The surface covered by the binder on this target, a glyoxalase from Deinococcus, consists of a long exposed loop, a strand and turn beside it, and a largely hydrophobic patch formed by helices. The binder is a 68-residue minibinder that meets this surface with three strands and adjoining loops.

Target sequence: MTLLSGFDHMTIQAPHGYQSQARAFFGTFLELPELAHPPVVTERGGLWFGLLDGRQLHIAVCEPFAPLDIGHPALRCTDLDAVLARAAEYGVVAMPDTLLSPLRRAFLSDPWGNRLEIIERP

Starting binder sequence: MKEYTLKIGVPDFPNPEDPDLVSVQYAVQEQDLDSPDGKIRLLFMRNIWVPADKADEVKALLREELKV

Structure prediction before any mutation:
Amino acid sequence: MTLLSGFDHMTIQAPHGYQSQARAFFGTFLELPELAHPPVVTERGGLWFGLLDGRQLHIAVCEPFAPLDIGHPALRCTDLDAVLARAAEYGVVAMPDTLLSPLRRAFLSDPWGNRLEIIERP
Amino acid sequence: MKEYTLKIGVPDFPNPEDPDLVSVQYAVQEQDLDSPDGKIRLLFMRNIWVPADKADEVKALLREELKV
Repeated sequence: MTLLSGFDHMTIQAPHGYQSQARAFFGTFLELPELAHPPVVTERGGLWFGLLDGRQLHIAVCEPFAPLDIGHPALRCTDLDAVLARAAEYGVVAMPDTLLSPLRRAFLSDPWGNRLEIIERP
Repeated sequence: MKEYTLKIGVPDFPNPEDPDLVSVQYAVQEQDLDSPDGKIRLLFMRNIWVPADKADEVKALLREELKV
């Protein structure tokens, strides 16, 4: 038995007024379900999205906002080529990276410049 | 020897509170042609919001300033 059992969620930051863009990017483009959250989260301007494994992505308002230089979450997909094709369909820049070959991965940016890493784990 | 590639995109995301703005995304990748696998890494990526009628001008400025 270990002291910690796993990730529960990751929080990323966004500027005031981000909610419609987050729903478009994370909800529609990345197809993450929007989760219900307590009123205190709503009052602070937060949004929560679900992942298939039960972990969550949370978004919180930060003013002033600036994206991190290097810190970022990594999300799994089963078919990276499908993610890349969808990014092209939406005009989203997706940047494949082979530094960790044979592991397949690519980077995306959310609407406010947060880096996202997408790792293929069939 | 290293080779650089610039990618620019204008994603089609709805913004009902400010329909006059579009997102312009851009990124530069580096390929190390001297590495055995021709390794590719992301150097940086950015996202900016600009007036829709300025998007082409901004893309042209990015291509000129980032000459890759």

Every structure here is predicted, and every effect comes from a computed rating of the interface rather than a measurement.

At the start, binder F13 rests in the patch formed by target A24, F25, F29, Y90 and V92, while binder K7, A27, Q29, L42 and M45 gather around target M95. Each trial makes one or two substitutions in the incumbent, the best binder so far.

Trial 1 makes the substitution M45Q in the binder's third strand, where methionine lies against target M95, F107, L108 and S109. The calculation finds little difference, and the starting design remains the incumbent. Glutamine still touches target S109 and forms a hydrogen bond to the backbone of target L108, which may roughly repay the lost hydrophobic contact.

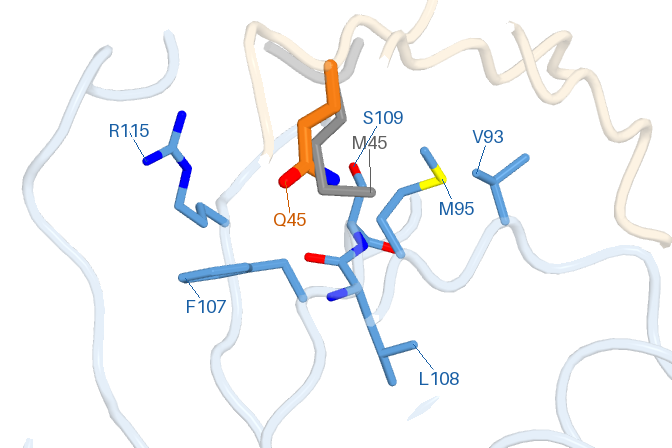
M45Q beside target M95, F107, L108 and S109, with the old side chain in gray, the new one in orange and target residues in blue. Dashes in these pictures mark polar contacts in a single prediction; the discussion ignores those that don't recur across predictions.

Trial 2 introduces D12K in a binder loop, where aspartate only grazes target Y90. The variant is predicted to bind more tightly and becomes the incumbent. Lysine lies against target Y90, makes a backbone-to-backbone hydrogen bond with it, and also bonds to the backbone of target E89. A long, positive side chain plausibly suits this helix end, where backbone carbonyls tend to be exposed.

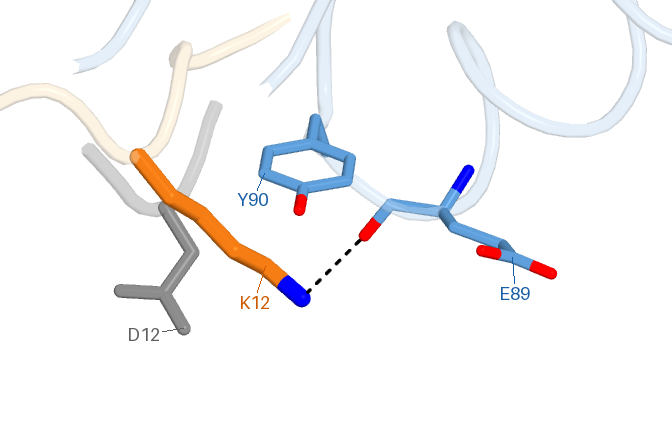
D12K beside target E89 and Y90.

In trial 3, K12P replaces that lysine, the partner of target E89 and Y90. The result is inferior by the score, so lysine stays. Proline hardly reaches target Y90, and binder F13 loses touch with target F29 and Y90, although contacts appear elsewhere. Proline has neither a backbone NH nor a side-chain donor, which probably explains the loss of the hydrogen bonds.

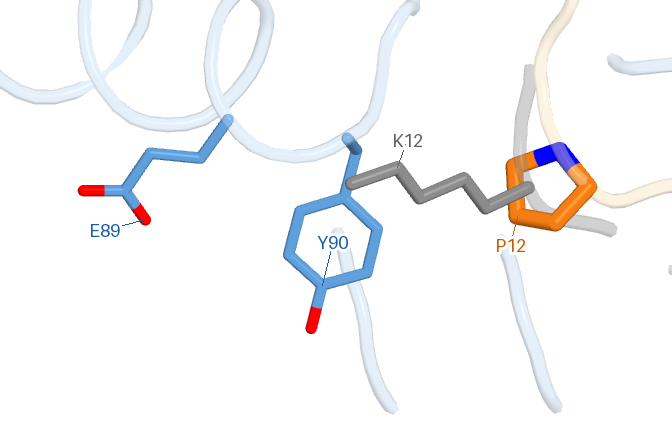
K12P with target E89 and Y90.

Trial 4 combines K7Y and K39R. In the first strand, binder K7 contacts target M95 and bonds to the backbone of target A94, while binder K39, in a loop, rests on target L99. The pair is disfavored by the calculation and is dropped. Tyrosine keeps the packing but not the hydrogen bond, and arginine only skims target T98 and L99. Either loss could be responsible.

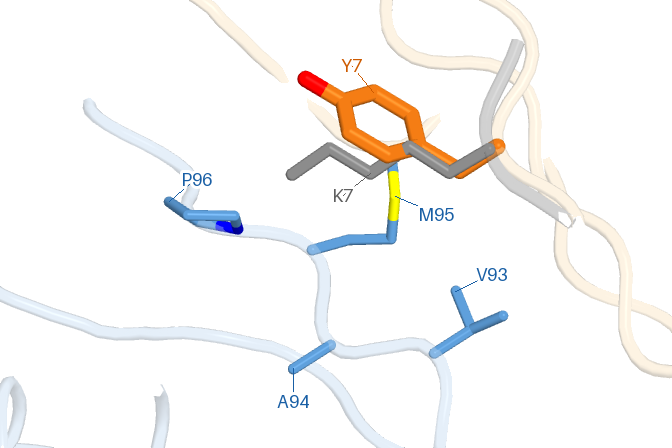
K7Y near target V93, A94, M95 and P96.

Trial 5 tests R41L at a third-strand position that leans on target L99. Predicted binding is weaker, and arginine is retained. Leucine might seem a natural partner for another leucine, but the variant cannot be placed reliably on the target, so contacts offer no explanation.

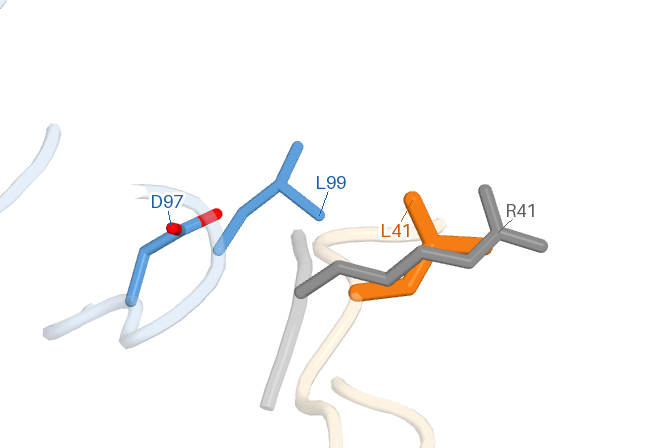
R41L near target D97 and L99.

Trial 6 returns to M45Q, now with L62I. Binder M45 currently touches target F107, L108 and S109, whereas L62, in the binder's helix, has no consistent target contact. This combination is superior by the score, and both substitutions are carried forward. Glutamine again bonds to the backbone of target L108, isoleucine finds no lasting partner, and binder W49 gains a bond to the backbone of target P111. M45Q alone is neutral in trial 1, but that design also lacks D12K, so neither substitution can be given the credit.

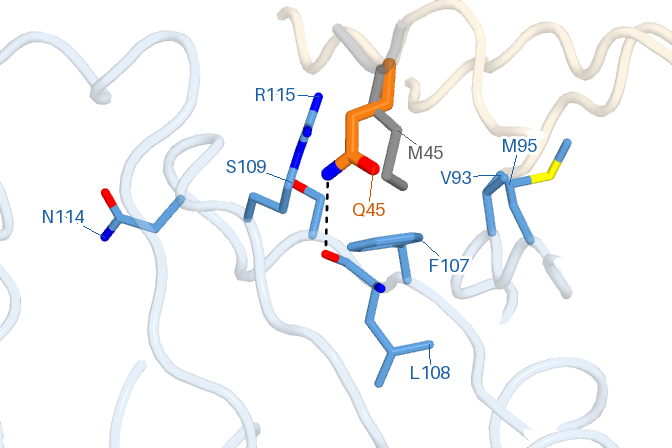
M45Q among target M95, F107, L108, S109 and R115.

Trial 7 pairs F13Y with Q45R. Binder F13 occupies the hydrophobic patch, touches target P111 and bonds through its backbone to target Q21; binder Q45 bonds to target L108. The variant is predicted to bind worse and is set aside. Tyrosine remains in the patch but loses target Q21 and P111. Arginine bonds to target S109 and the backbone of target G113, yet sits close to the positive target R115. A hydroxyl in nonpolar surroundings and repulsion between like charges are both plausible costs.

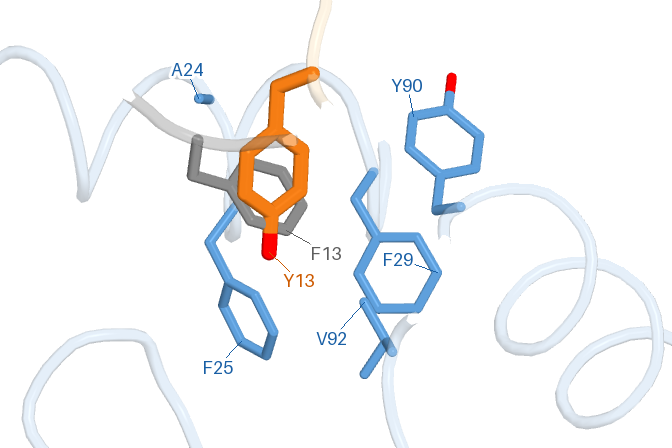
F13Y among target A24, F25, F29, Y90 and V92, with the old binder superimposed on the new pose.

Trial 8 makes I8K and A27V. Binder I8, in the first strand, brushes target V93, and binder A27, in the second, sits against target M95. The calculation strongly disfavors the pair, and neither is kept. No dependable binding arrangement emerges. The added charge might disturb the binder's fold, or valine might crowd the methionine, but both ideas are conjecture.

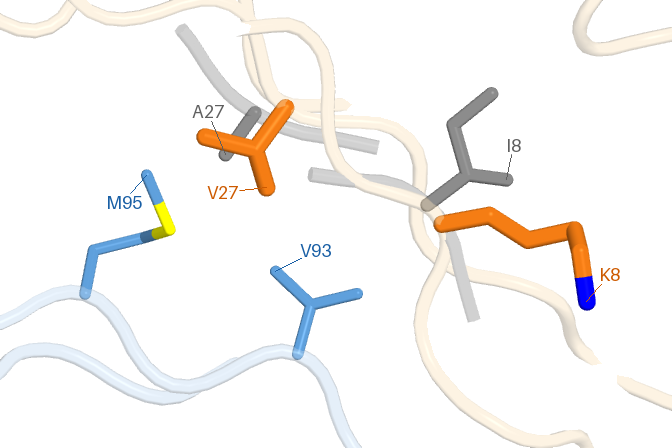
A27V and I8K near target V93 and M95, with the variant superimposed on the earlier design's pose.

Trial 9 adds a methyl group with G9A, at a first-strand position in faint contact with target G91 and V93. This variant is predicted to bind far more weakly, and the incumbent stands. Alanine's own contacts are just as faint, but binder P11 loses target V92 and binder F13 loses target Q21 and P111. In this sequence context, the methyl may shift how the neighboring loop sits.

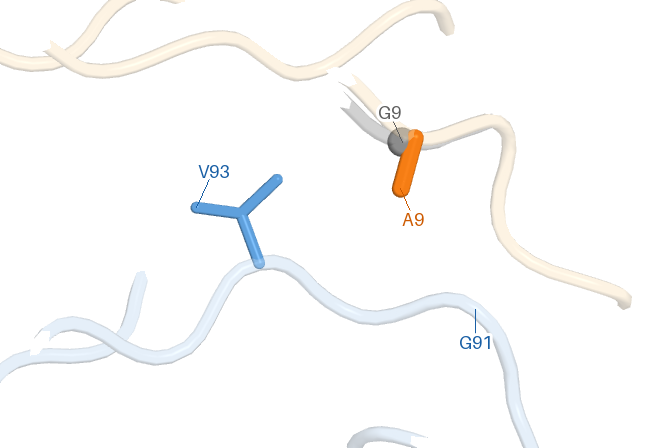
G9A opposite target G91 and V93.

In trial 10, P11L replaces a loop proline that rests on target G91 and V92. It proves inferior by the score and is discarded. Leucine contacts target V92 and P111, while binder F13 again loses target Q21 and P111. The larger side chain may be competing with the phenylalanine for room.

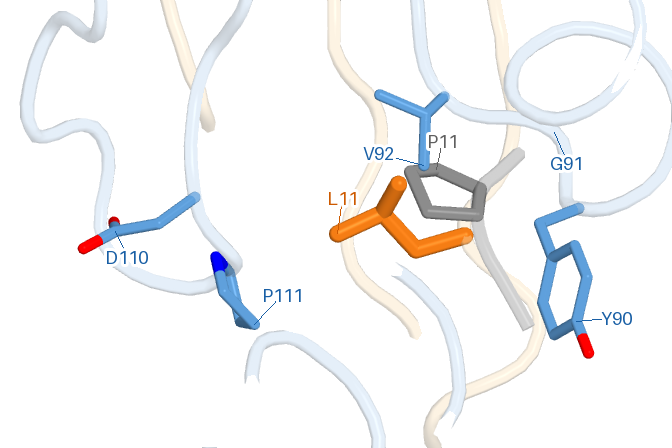
P11L near target G91, V92 and P111.

Trial 11 makes N47T in the third strand, where asparagine bonds to the backbone of target P111 and lies against target G113. The calculation favors threonine, which enters the incumbent. It keeps the packing and gives up the hydrogen bond, while binder Q45 gains a bond to target S109. Beta-branched residues suit strands, so threonine may steady this segment and help position the glutamine.

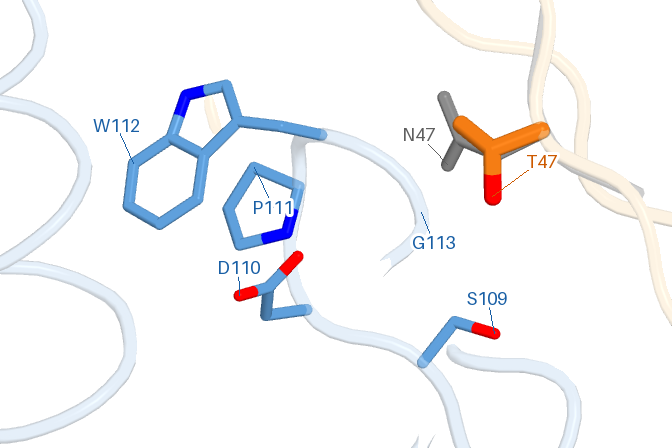
N47T alongside target S109, P111, W112 and G113.

Trial 12 joins E17D to Q25M. Binder E17, in a loop, scarcely meets target G17. Binder Q25, in the second strand, contacts target V93 and bonds to the backbones of target V93, S109 and D110. Predicted binding is much worse, and both substitutions are dropped. Aspartate remains peripheral, while methionine touches target V92 and V93 without any of those bonds. Losing the glutamine's network is the likelier cause, although the trial does not isolate it.

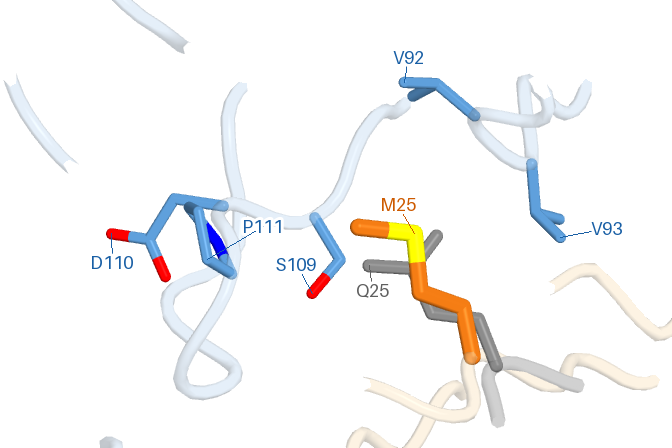
Q25M among target V92, V93, S109 and D110.

Trial 13 changes adjacent loop residues with P11A and K12M. The proline rests on target G91 and V92, and the lysine bonds to target E89 and Y90. By the score the variant is far inferior, so the incumbent is unchanged. Alanine makes only glancing contact, methionine keeps just the backbone bond to target Y90, and binder F13 and N15 both lose target Q21. Together the substitutions seem to loosen the loop's hold.

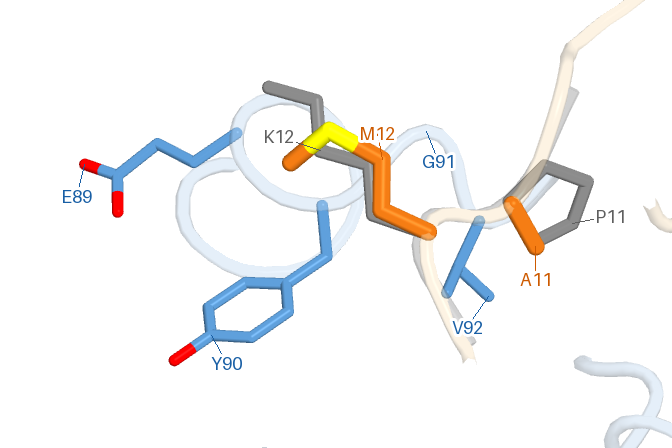
P11A and K12M beside target E89, Y90, G91 and V92.

Trial 14 repeats P11L with N47T now in place, the proline still lying on target G91 and V92. The variant is predicted to bind more weakly and is not adopted. As before, leucine reaches target P111 and binder F13 loses it, which supports the idea of competition.

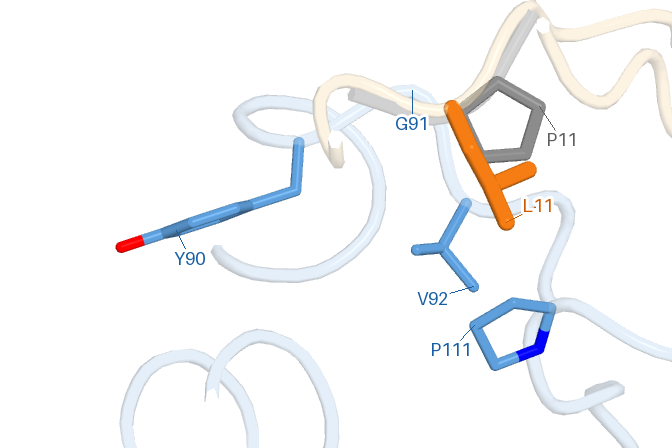
P11L with target Y90, G91, V92 and P111.

Trial 15 combines G9A with W49S. The glycine lightly touches target G91 and V93, and the tryptophan, in the third strand, lies against target P111 and bonds to its backbone. The pair is predicted to bind better, giving a new incumbent. Alanine now settles on target G91, and the new serine has no persistent contact. Binder S23 takes up a bond to the backbone of target P111, binder E17 meets target G17, and binder P11 eases off target G91 and V92. Removing the bulky ring may let the binder shift to accommodate the methyl, though N47T also distinguishes this design from that of trial 9.

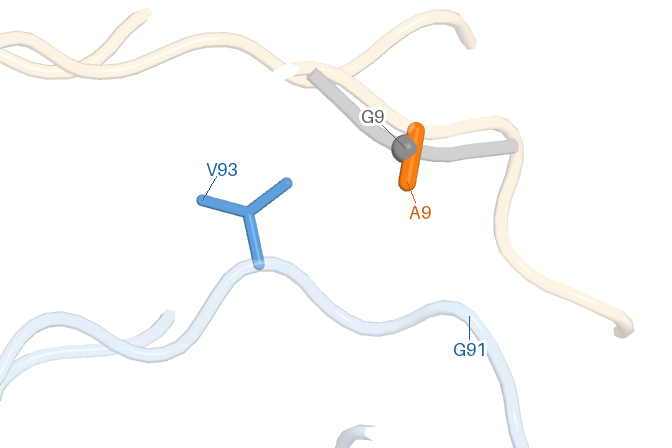
G9A next to target G91 and V93.

Trial 16 tries P11L in this setting, where the proline only brushes target Y90, G91 and V92. The calculation disfavors it, and proline stays. Leucine contacts target V92 and P111, binder F13 once more loses target P111, and binder T47 loses target W112. The proline's value may lie partly in shaping the loop and leaving room for the phenylalanine.

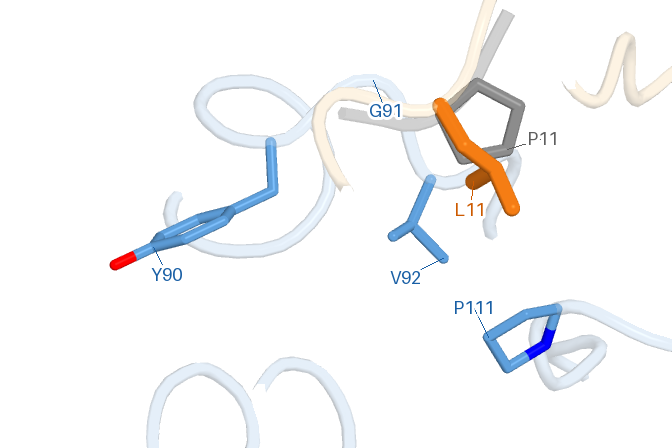
P11L alongside target Y90, G91, V92 and P111.

Trial 17 shortens a second-strand side chain with Q29S, where glutamine lies against target M95. The variant is predicted to bind more tightly and is kept. Serine hardly touches the methionine, and no new contact explains the gain.

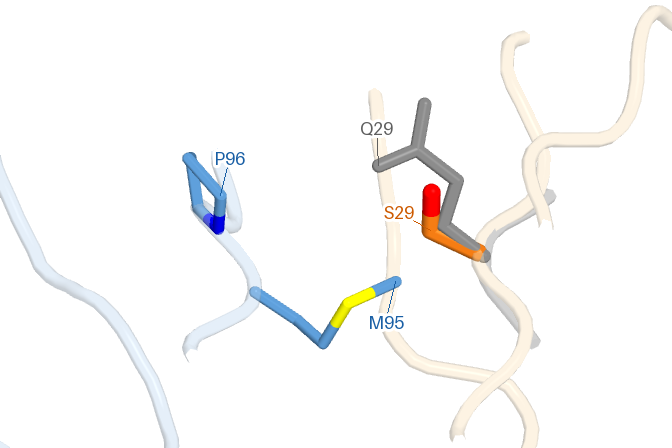
Q29S near target M95 and P96.

The best design overall carries G9A, D12K, Q29S, M45Q, N47T, W49S and L62I. It is predicted to bind far more tightly than the starting design, and its interface is modelled with confidence.

Final binder sequence: MKEYTLKIAVPKFPNPEDPDLVSVQYAVSEQDLDSPDGKIRLLFQRTISVPADKADEVKALIREELKV

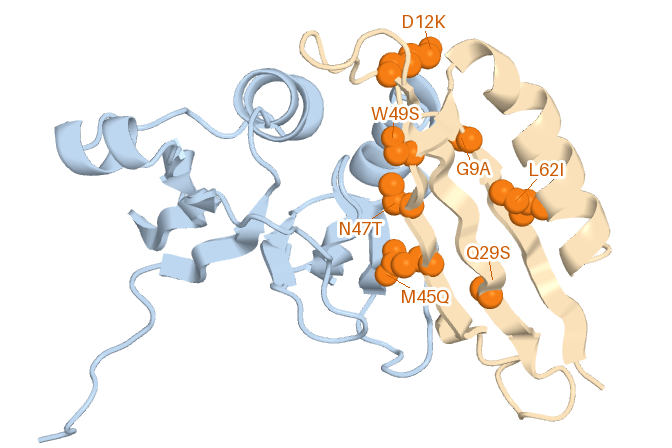
The whole final complex, with the target in pale blue, the binder in pale orange and side chains that differ from the start as orange spheres.

The predictions favor a binder that combines hydrophobic packing with hydrogen bonds to this target's exposed backbone. In the binder's loop, that means phenylalanine at 13 for the hydrophobic patch, lysine at 12 for target E89 and Y90, and proline at 11. On the strands, it means glutamine at 25 for the backbones of target V93, S109 and D110, and a compact threonine at 47 against target W112 and G113. Glutamine at 45 bonds to target S109 and R115 without adding positive charge. Binder K7, A27 and L42 surround target M95, with a small serine preferred at 29, while the backbone of binder I40 pairs with target T98 and L99. Positions 40 and 42 are untested.

The calculations argue against leucine at binder positions 11 and 41 and proline at 12. Less certainly, because the evidence comes from paired substitutions, they discourage a hydroxyl on the ring at 13, a nonpolar residue at 25, a charge at 8, extra bulk at 27 and a positive charge near target R115. Alanine at 9 depends on its context, and is favored only in designs that also carry serine at 49 and threonine at 47.